The target is a helix-turn-helix protein from Rhodospirillales, possibly a single domain of it. The binding site is a largely helical surface with a short loop, mixing hydrophobic side chains with arginines and other polar residues.

Target sequence: MAYKKKPNPQPIQAAEPISRLLTPEEAGQLMGVAAQTLAHWRNRGCGPRYLTLTARCIRYDEAVLRAWLDSRIRASTAENEE

Starting nanobody: QVQLQESGGGLVQAGGSLRLSCVASGRTPSTYLDVWFRQAPGKERKFVAAIVNLIELYAESVKGRFTISRDNAKNTVHLQMNSLKPEDTAVYYCHSLNLNTDRDYWGKGTQVTVSS

Backbone model:
Amino acid sequence: MAYKKKPNPQPIQAAEPISRLLTPEEAGQLMGVAAQTLAHWRNRGCGPRYLTLTARCIRYDEAVLRAWLDSRIRASTAENEE
Amino acid sequence: QVQLQESGGGLVQAGGSLRLSCVASGRTPSTYLDVWFRQAPGKERKFVAAIVNLIELYAESVKGRFTISRDNAKNTVHLQMNSLKPEDTAVYYCHSLNLNTDRDYWGKGTQVTVSS
């Protein structure tokens, strides 16, 4: 009964493995972009959504990164055959 | 000029495997989100799998059976298709999206036919 962990004991598998909060460097490593590129996207108001934990502490939720990529896939898809 | 060319399609019996390849040429250095789509006769084109660096995405219908991978040295994306079902019959298209410029490119497709 870890009071540091815990709340949801286990039986129901409604939640998949918990998504991690990633630094810009970690997110960039996953996506193959420089952390500076992510910063430019943040400044331009585009790219994956992010969290600002403090004034200079940026984090990316991995599930949100994946959702952003999915949205790019949908936006680039033609409805017809071409 | 950017060109994508798919290969590896064909006829296979249910339960079999195929490996598709998509070779890209003429791409400028950038971060590309590479995607496989498929389109069955009379149906709309549907997402199958995507890869960008270490991130892989899969449609629910293919998880556990298909694996996307990328060989950066050969500028090639692969789709390993295992445990094939007749429902997987479609033309499979390679698609590449440049995440920095938003330009995208499509291959011409390769037919996959899965018989019972």

Numbering runs sequentially along each chain, not by an antibody scheme. All structures and binding changes here are computed, not measured in a laboratory.

The binder starts with CDR1 and two framework phenylalanines around the target's Ile73, CDR2 along target residues 29 to 32, Arg66 and Leu69, and CDR3 against the target's Trp41, Trp68 and Arg72. Each round mutates the reference, the best design so far.

What does p.Leu33Tyr do in CDR1? The variant is predicted to bind far more weakly and has no reliable pose. Leucine rests on the target's Leu69 and Ile73, a hydrophobic spot that probably suits a bulky, polar-tipped ring poorly.

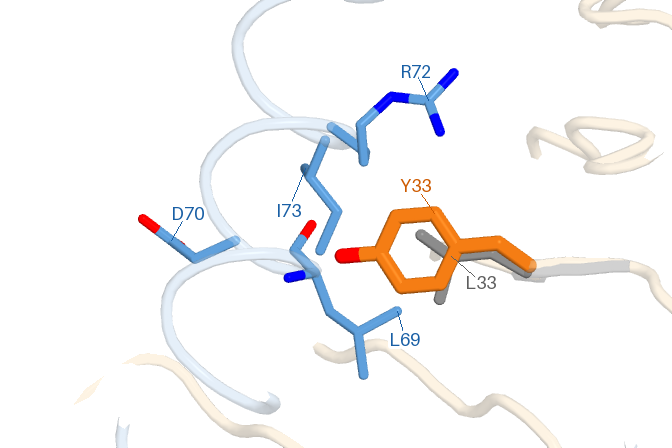
In this overlay of p.Leu33Tyr on the reference pose, the old side chain is gray, the new one orange, and target Leu69, Asp70, Arg72 and Ile73 blue. These views use one predicted model apiece and draw its polar contacts as dashes; the text counts only contacts that most of the models share.

How does p.Asn53Arg fare in CDR2? It ranks lower. Arginine still lies against the target's Met31 and Gly32 and adds Leu30, but loses asparagine's hydrogen bond to the Gln29 backbone, a plausible cost. Binder Glu44 and Asp104 also end up near target glutamates.

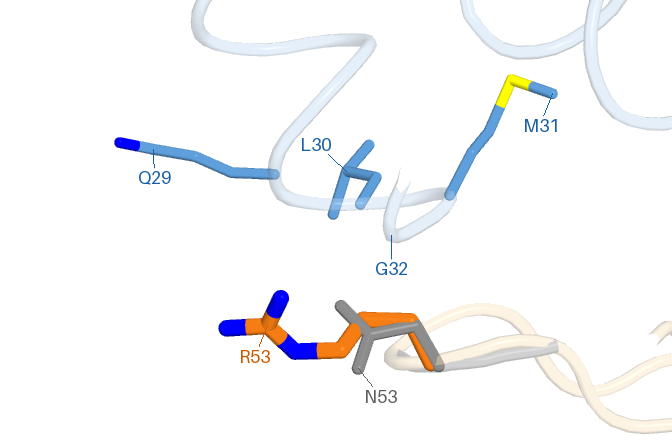
The mutation p.Asn53Arg is shown with target residues Gln29 to Gly32.

What follows from p.Asp104Asn in CDR3? It is computed to be favorable and joins the reference. Aspartate only grazes the target's Ser76, whereas asparagine settles against it, and binder His95 gains a hydrogen bond to that serine. Shedding a negative charge near the target's Glu79 and Glu81 may also help.

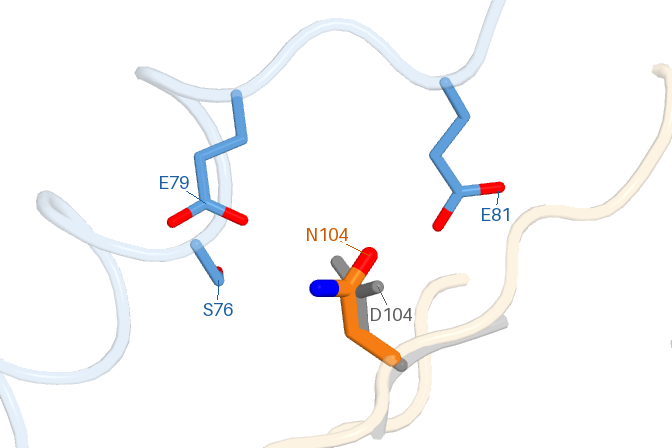
Here p.Asp104Asn appears with target Ser76, Glu79 and Glu81.

Does p.Asn100Asp in CDR3 matter? It is predicted to be harmless but no improvement, so the reference stays. Both residues skim the target's Thr37 and Trp41, and aspartate only just reaches Arg44. Binder Thr31 loses its hydrogen bond to the target's Gly32 backbone.

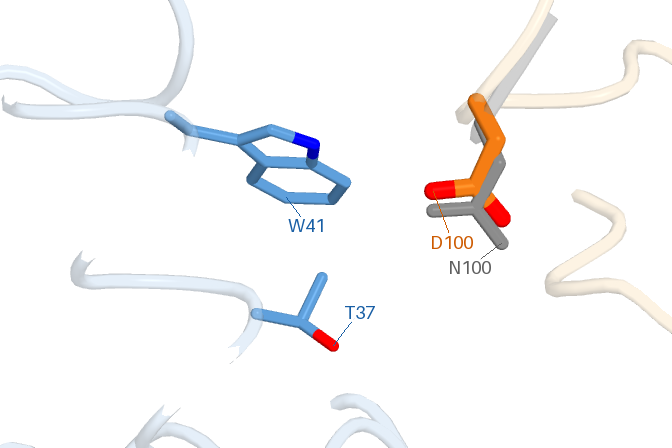
The close-up shows p.Asn100Asp with target Thr37 and Trp41.

What about p.Val35Leu, p.Asn53Arg and p.Asn100Arg together? They rank far lower, without a dependable pose. The arginine at 53 is already unfavorable alone. Leucine in CDR1 may crowd the target's Ile73, where valine sits, and the arginine at 100 may repel target Arg44.

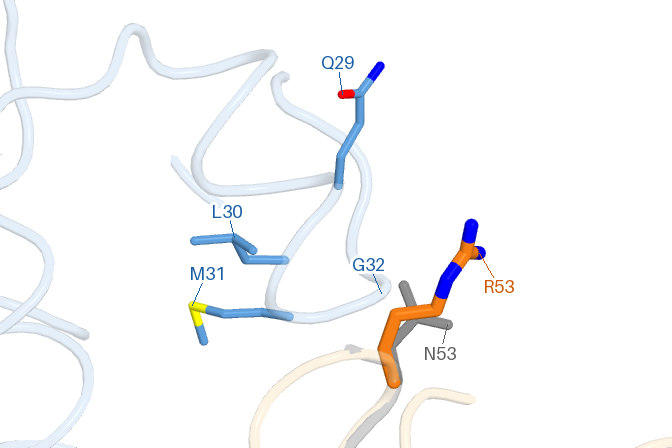
This view shows p.Asn53Arg beside target Gln29 to Gly32.

How do p.Asn53Asp, p.Asp102Ser and p.Tyr105Phe combine? They are predicted to be harmful. Aspartate 53 bonds to the target's Gly32 backbone instead of Gln29, and serine in CDR3 gives up the salt bridge to target Arg72. Either could matter, while binder position 105 merely brushes the target's Glu81 with either ring.

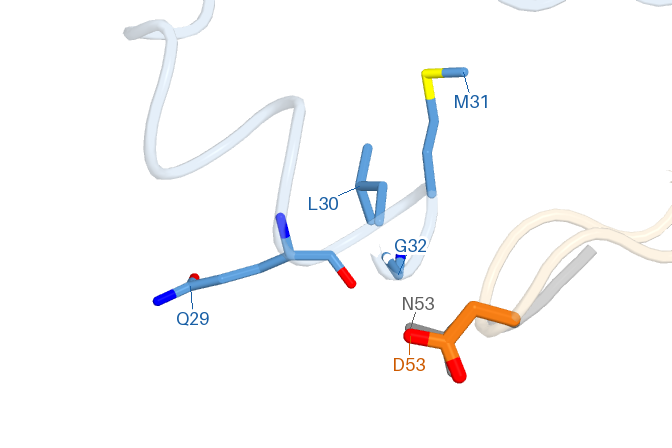
Target Gln29 to Gly32 are drawn around p.Asn53Asp.

What comes of p.His95Gln, p.Asn100Trp and p.Tyr105Lys in CDR3? Predicted binding is about unchanged, and the reference stands. Glutamine preserves the hydrogen bond to the target's Ser76, tryptophan leans on its Thr37, and lysine makes no lasting contact. These positions seem to allow some variety.

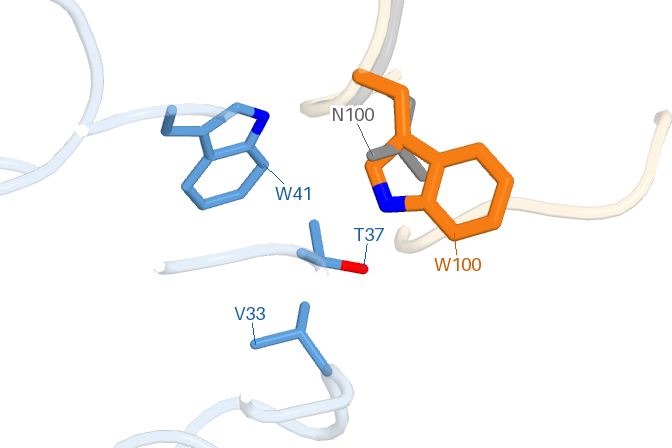
The mutation p.Asn100Trp is shown with target Val33, Thr37 and Trp41.

What is the effect of p.Leu57Phe in CDR2? It is computed to be strongly unfavorable. Like leucine, phenylalanine contacts the target's Arg66 and Leu69, and new hydrogen bonds even form elsewhere. The contacts do not explain the loss.

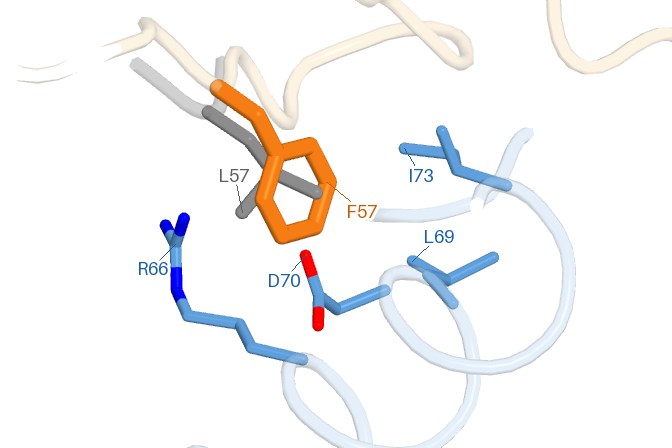
Here p.Leu57Phe appears with target Arg66, Leu69, Asp70 and Ile73.

Where do p.Ile55Ser, p.His95Ser and p.Asn100Lys lead? The design ranks far lower and cannot be placed with confidence. Isoleucine in CDR2 nestles among the target's Leu30, Arg66 and Leu69, a space that small, polar serine probably fills poorly. Shortening histidine may also forfeit the bond to target Ser76.

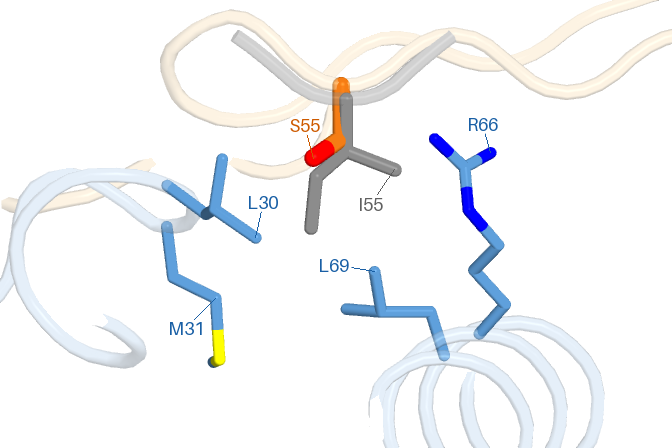
Overlaid on the reference pose, p.Ile55Ser is shown with target Leu30, Met31, Arg66 and Leu69.

And p.Asn53Gln, p.Ile55Thr and p.Leu97Phe? Much weaker binding is predicted, with the pose uncertain. Glutamine may be too long for the bond to the target's Gln29, threonine offers less hydrophobic surface, and phenylalanine adds CDR3 bulk where leucine meets target Arg72 and Ser76. Their effects cannot be separated.

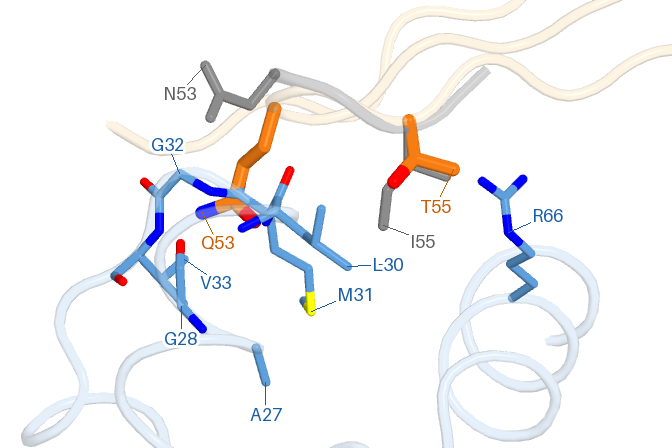
The mutations p.Asn53Gln and p.Ile55Thr are laid onto the reference pose near target Leu30, Met31, Gly32 and Arg66.

What happens with p.Thr31Pro, p.Val52Ala and p.Asn100Asp? The variant is predicted to bind more tightly, and all three are carried forward. Proline in CDR1 keeps contact with the target's Val33 but lacks threonine's bond to Gly32. Alanine in CDR2 touches target Met31 as well as Leu69, and aspartate now hydrogen-bonds to target Trp41.

Binder Ile55 also gains a backbone bond to the target's Leu30, and binder Leu99 reaches its Leu69, suggesting a closer fit. Since the aspartate is neutral alone, the gain probably needs at least one of the other mutations.

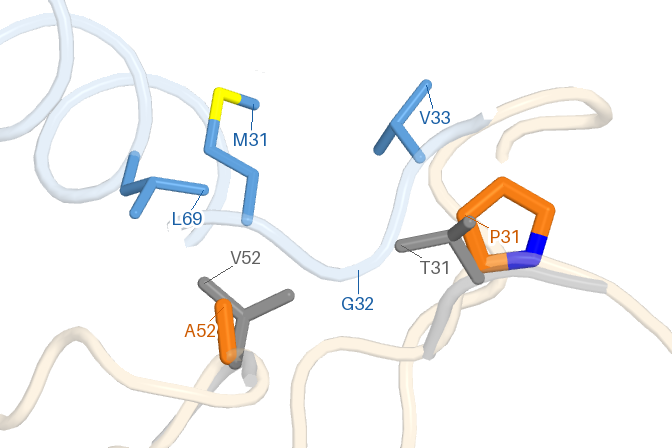
With the old binder laid onto the new pose, p.Val52Ala and p.Thr31Pro appear beside target Met31, Gly32, Val33 and Leu69.

How do p.Leu33Glu, p.Leu54Tyr and p.Leu97Gln fare? They are predicted to be very harmful, and no trustworthy pose emerges. All three leucines pack against the target, with the one at 54 on its Gln29 and Leu30. Burying glutamate against target Leu69 and Ile73 would likely be costly, though the other mutations may contribute.

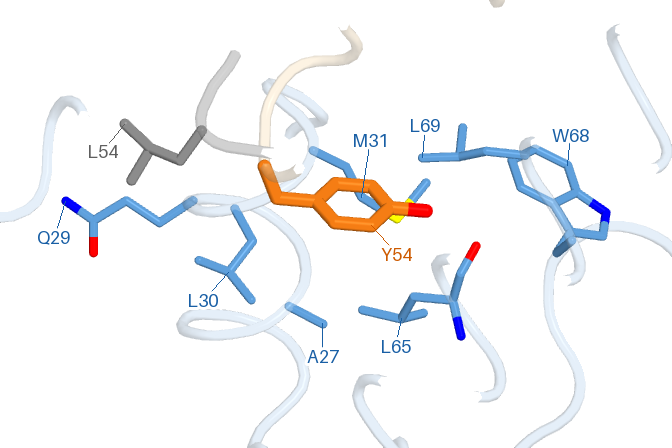
An overlay on the reference pose shows p.Leu54Tyr near target Gln29, Leu30 and Met31.

What do p.Leu54Ile, p.Glu56Thr and p.Leu97Ile bring? The set ranks higher and enters the reference. In CDR2, isoleucine retains the packing on target Gln29 and Leu30 and the backbone bond to Leu30, while threonine retains the backbone bond to target Arg66. Isoleucine 97 stays on the target's Ser76 but trades Arg72 for Ile73. That hydrophobic pairing may help, although no mutation is tested alone.

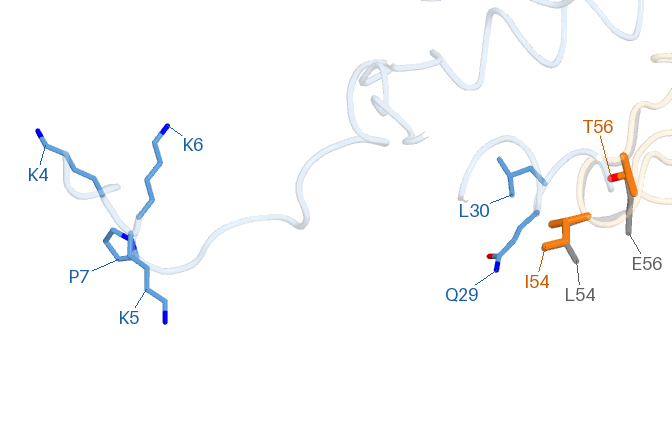
The mutations p.Leu54Ile and p.Glu56Thr are shown with target Lys4 to Pro7, Gln29 and Leu30.

What is the result of p.Asn53Gly, p.Ile55Trp and p.Leu57Ile? They are computed to be unfavorable. Tryptophan extends to the target's Met31, Glu62 and Leu65, and isoleucine 57 stays on its Arg66. However, the backbone bond from binder position 55 to target Leu30 disappears, and glycine exchanges the bond to target Gln29 for one to Met31. Wider contact apparently does not make up for this rearrangement.

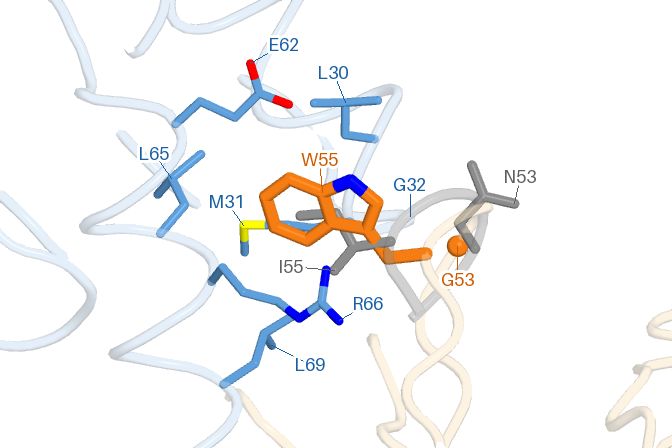
Here p.Ile55Trp and p.Asn53Gly appear with target Leu30, Met31, Glu62, Leu65, Arg66 and Leu69.

How about p.Ala52Tyr, p.Leu57Arg and p.His95Phe? Predicted binding is far weaker, with no credible pose. Tyrosine may not fit where alanine meets the target's Met31 and Leu69, arginine could repel its Arg66, and phenylalanine cannot supply histidine's hydrogen bond to its Ser76.

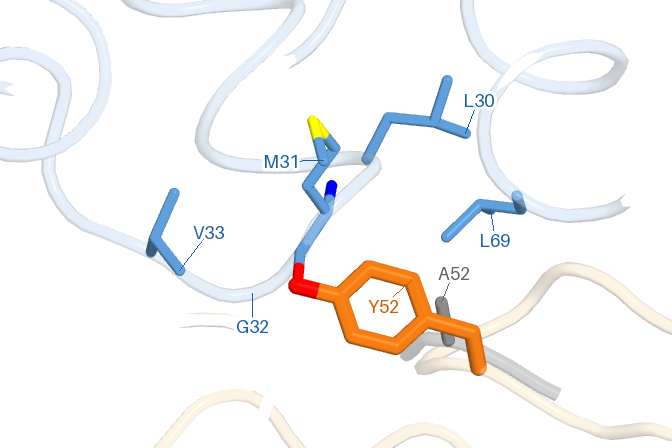
The close-up shows p.Ala52Tyr with target Leu30 to Val33 and Leu69.

What do p.Leu33Tyr, p.Ile55Val and p.Leu57Met do together? They rank far lower. Tyrosine and valine keep the old target partners, but methionine moves from the target's Arg66 to Asp70. Binder Thr56 loses its bond to that arginine, and binder Ala52 leaves target Leu69. The tyrosine, very harmful alone in an earlier round, could account for much of this.

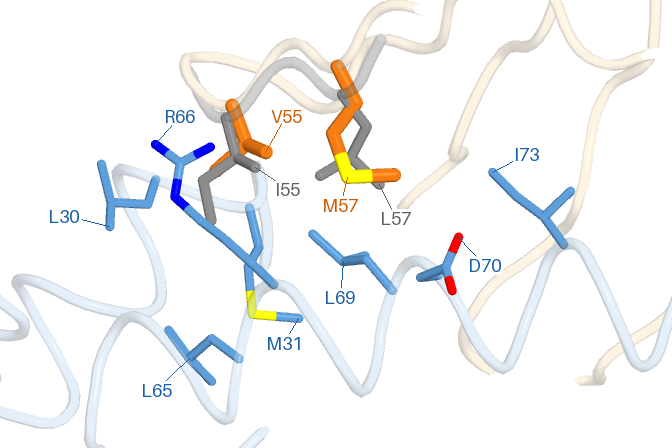
The mutations p.Ile55Val and p.Leu57Met are shown near target Leu30, Arg66, Leu69 and Asp70.

What follows from p.Leu57Asn, p.Ile97Val and p.Leu99Ile? They are computed to be highly unfavorable. Asparagine leaves the target's Arg66 and scarcely reaches Asp70, while valine loses its hold on target Ile73 and Ser76. Isoleucine 99 keeps the target's Trp41, Trp68 and Arg72 but loses Leu69, as does binder Leu33. Thinner hydrophobic packing is the likely cause.

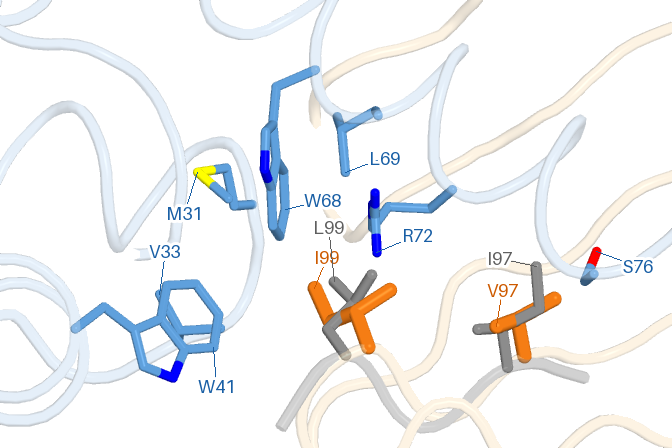
Here p.Leu99Ile and p.Ile97Val appear with target Trp41, Trp68, Leu69, Arg72 and Ser76.

Where do p.Leu57Gly, p.Ile97Thr and p.Asp100Lys leave the design? It is predicted to bind much more weakly and lacks a reliable pose. Glycine has no side chain to lay on the target's Arg66, and threonine brings polarity to its Ile73. Lysine reverses the charge of an aspartate that by now both bonds to target Trp41 and forms a salt bridge with Arg44.

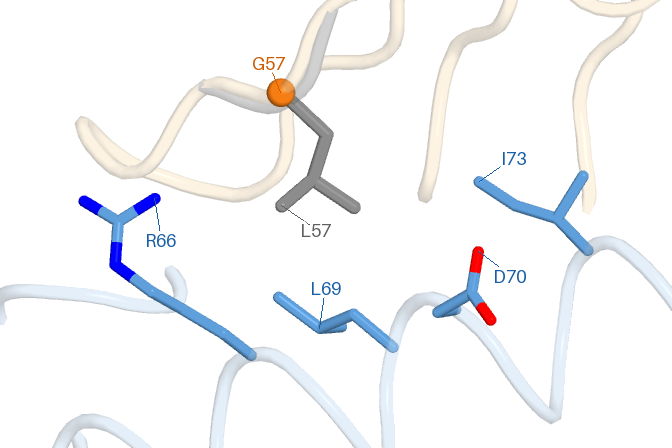
Laid onto the reference pose, p.Leu57Gly is shown with target Arg66, Leu69, Asp70 and Ile73.

What does p.Ile55Lys do? It is predicted to be severely harmful, leaving the pose unresolved. Lysine would put a positive charge among the target's Leu30, Leu69 and Arg66, probably a poor substitute for isoleucine's hydrophobic packing.

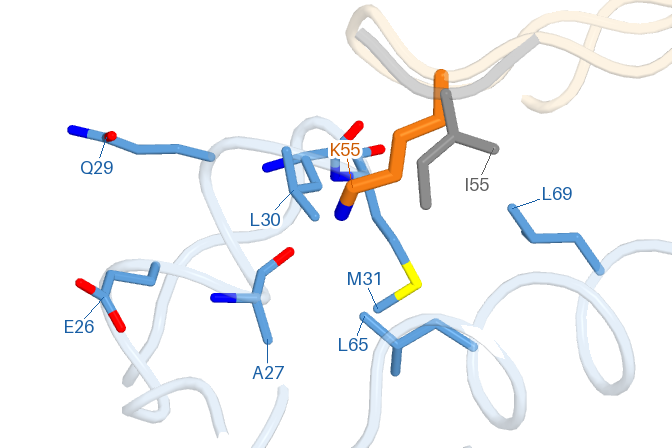
An overlay on the reference pose shows p.Ile55Lys near target Leu30, Met31, Leu65 and Leu69.

The best design carries p.Thr31Pro, p.Val52Ala, p.Leu54Ile, p.Glu56Thr, p.Leu97Ile, p.Asn100Asp and p.Asp104Asn. It ranks far higher than the start, with a confidently predicted interface.

Final nanobody: QVQLQESGGGLVQAGGSLRLSCVASGRTPSPYLDVWFRQAPGKERKFVAAIANIITLYAESVKGRFTISRDNAKNTVHLQMNSLKPEDTAVYYCHSINLDTDRNYWGKGTQVTVSS

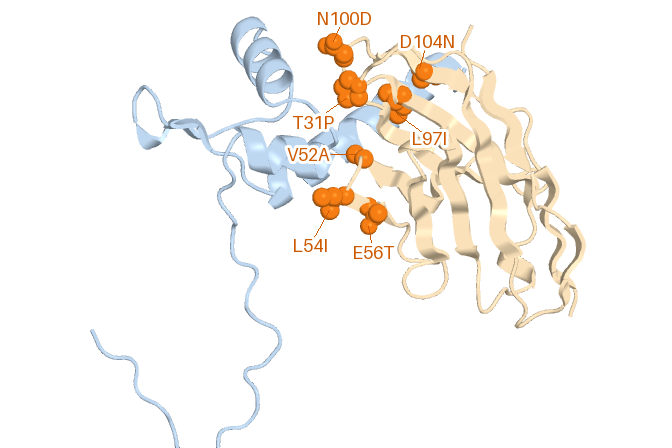
The final complex shows the target in pale blue, the binder in pale orange, and side chains that differ from the start as orange spheres.

The predictions favor closely fitting hydrophobic side chains over the target's Leu30, Leu69 and Ile73. Binder Leu33, Val35, Ala52, Ile54, Ile55, Ile97 and Leu99 supply most of this cover, supported by Phe37 and Phe47, with Leu57 on target Arg66.

Around this core, they favor binder Asn53 bonding to the target's Gln29 backbone, CDR2 backbone bonds to its Leu30 and Arg66, and a hydrogen-bonding residue at binder position 95 for its Ser76. Binder aspartates 100 and 102 match target Arg44 and Arg72, while neutral asparagine is preferred to aspartate at binder position 104.

The clearest changes to avoid, each unfavorable alone in the predictions, are tyrosine at binder position 33, arginine at 53, lysine at 55 and phenylalanine at 57. Combinations that make the core more polar or thin its packing also rank much lower.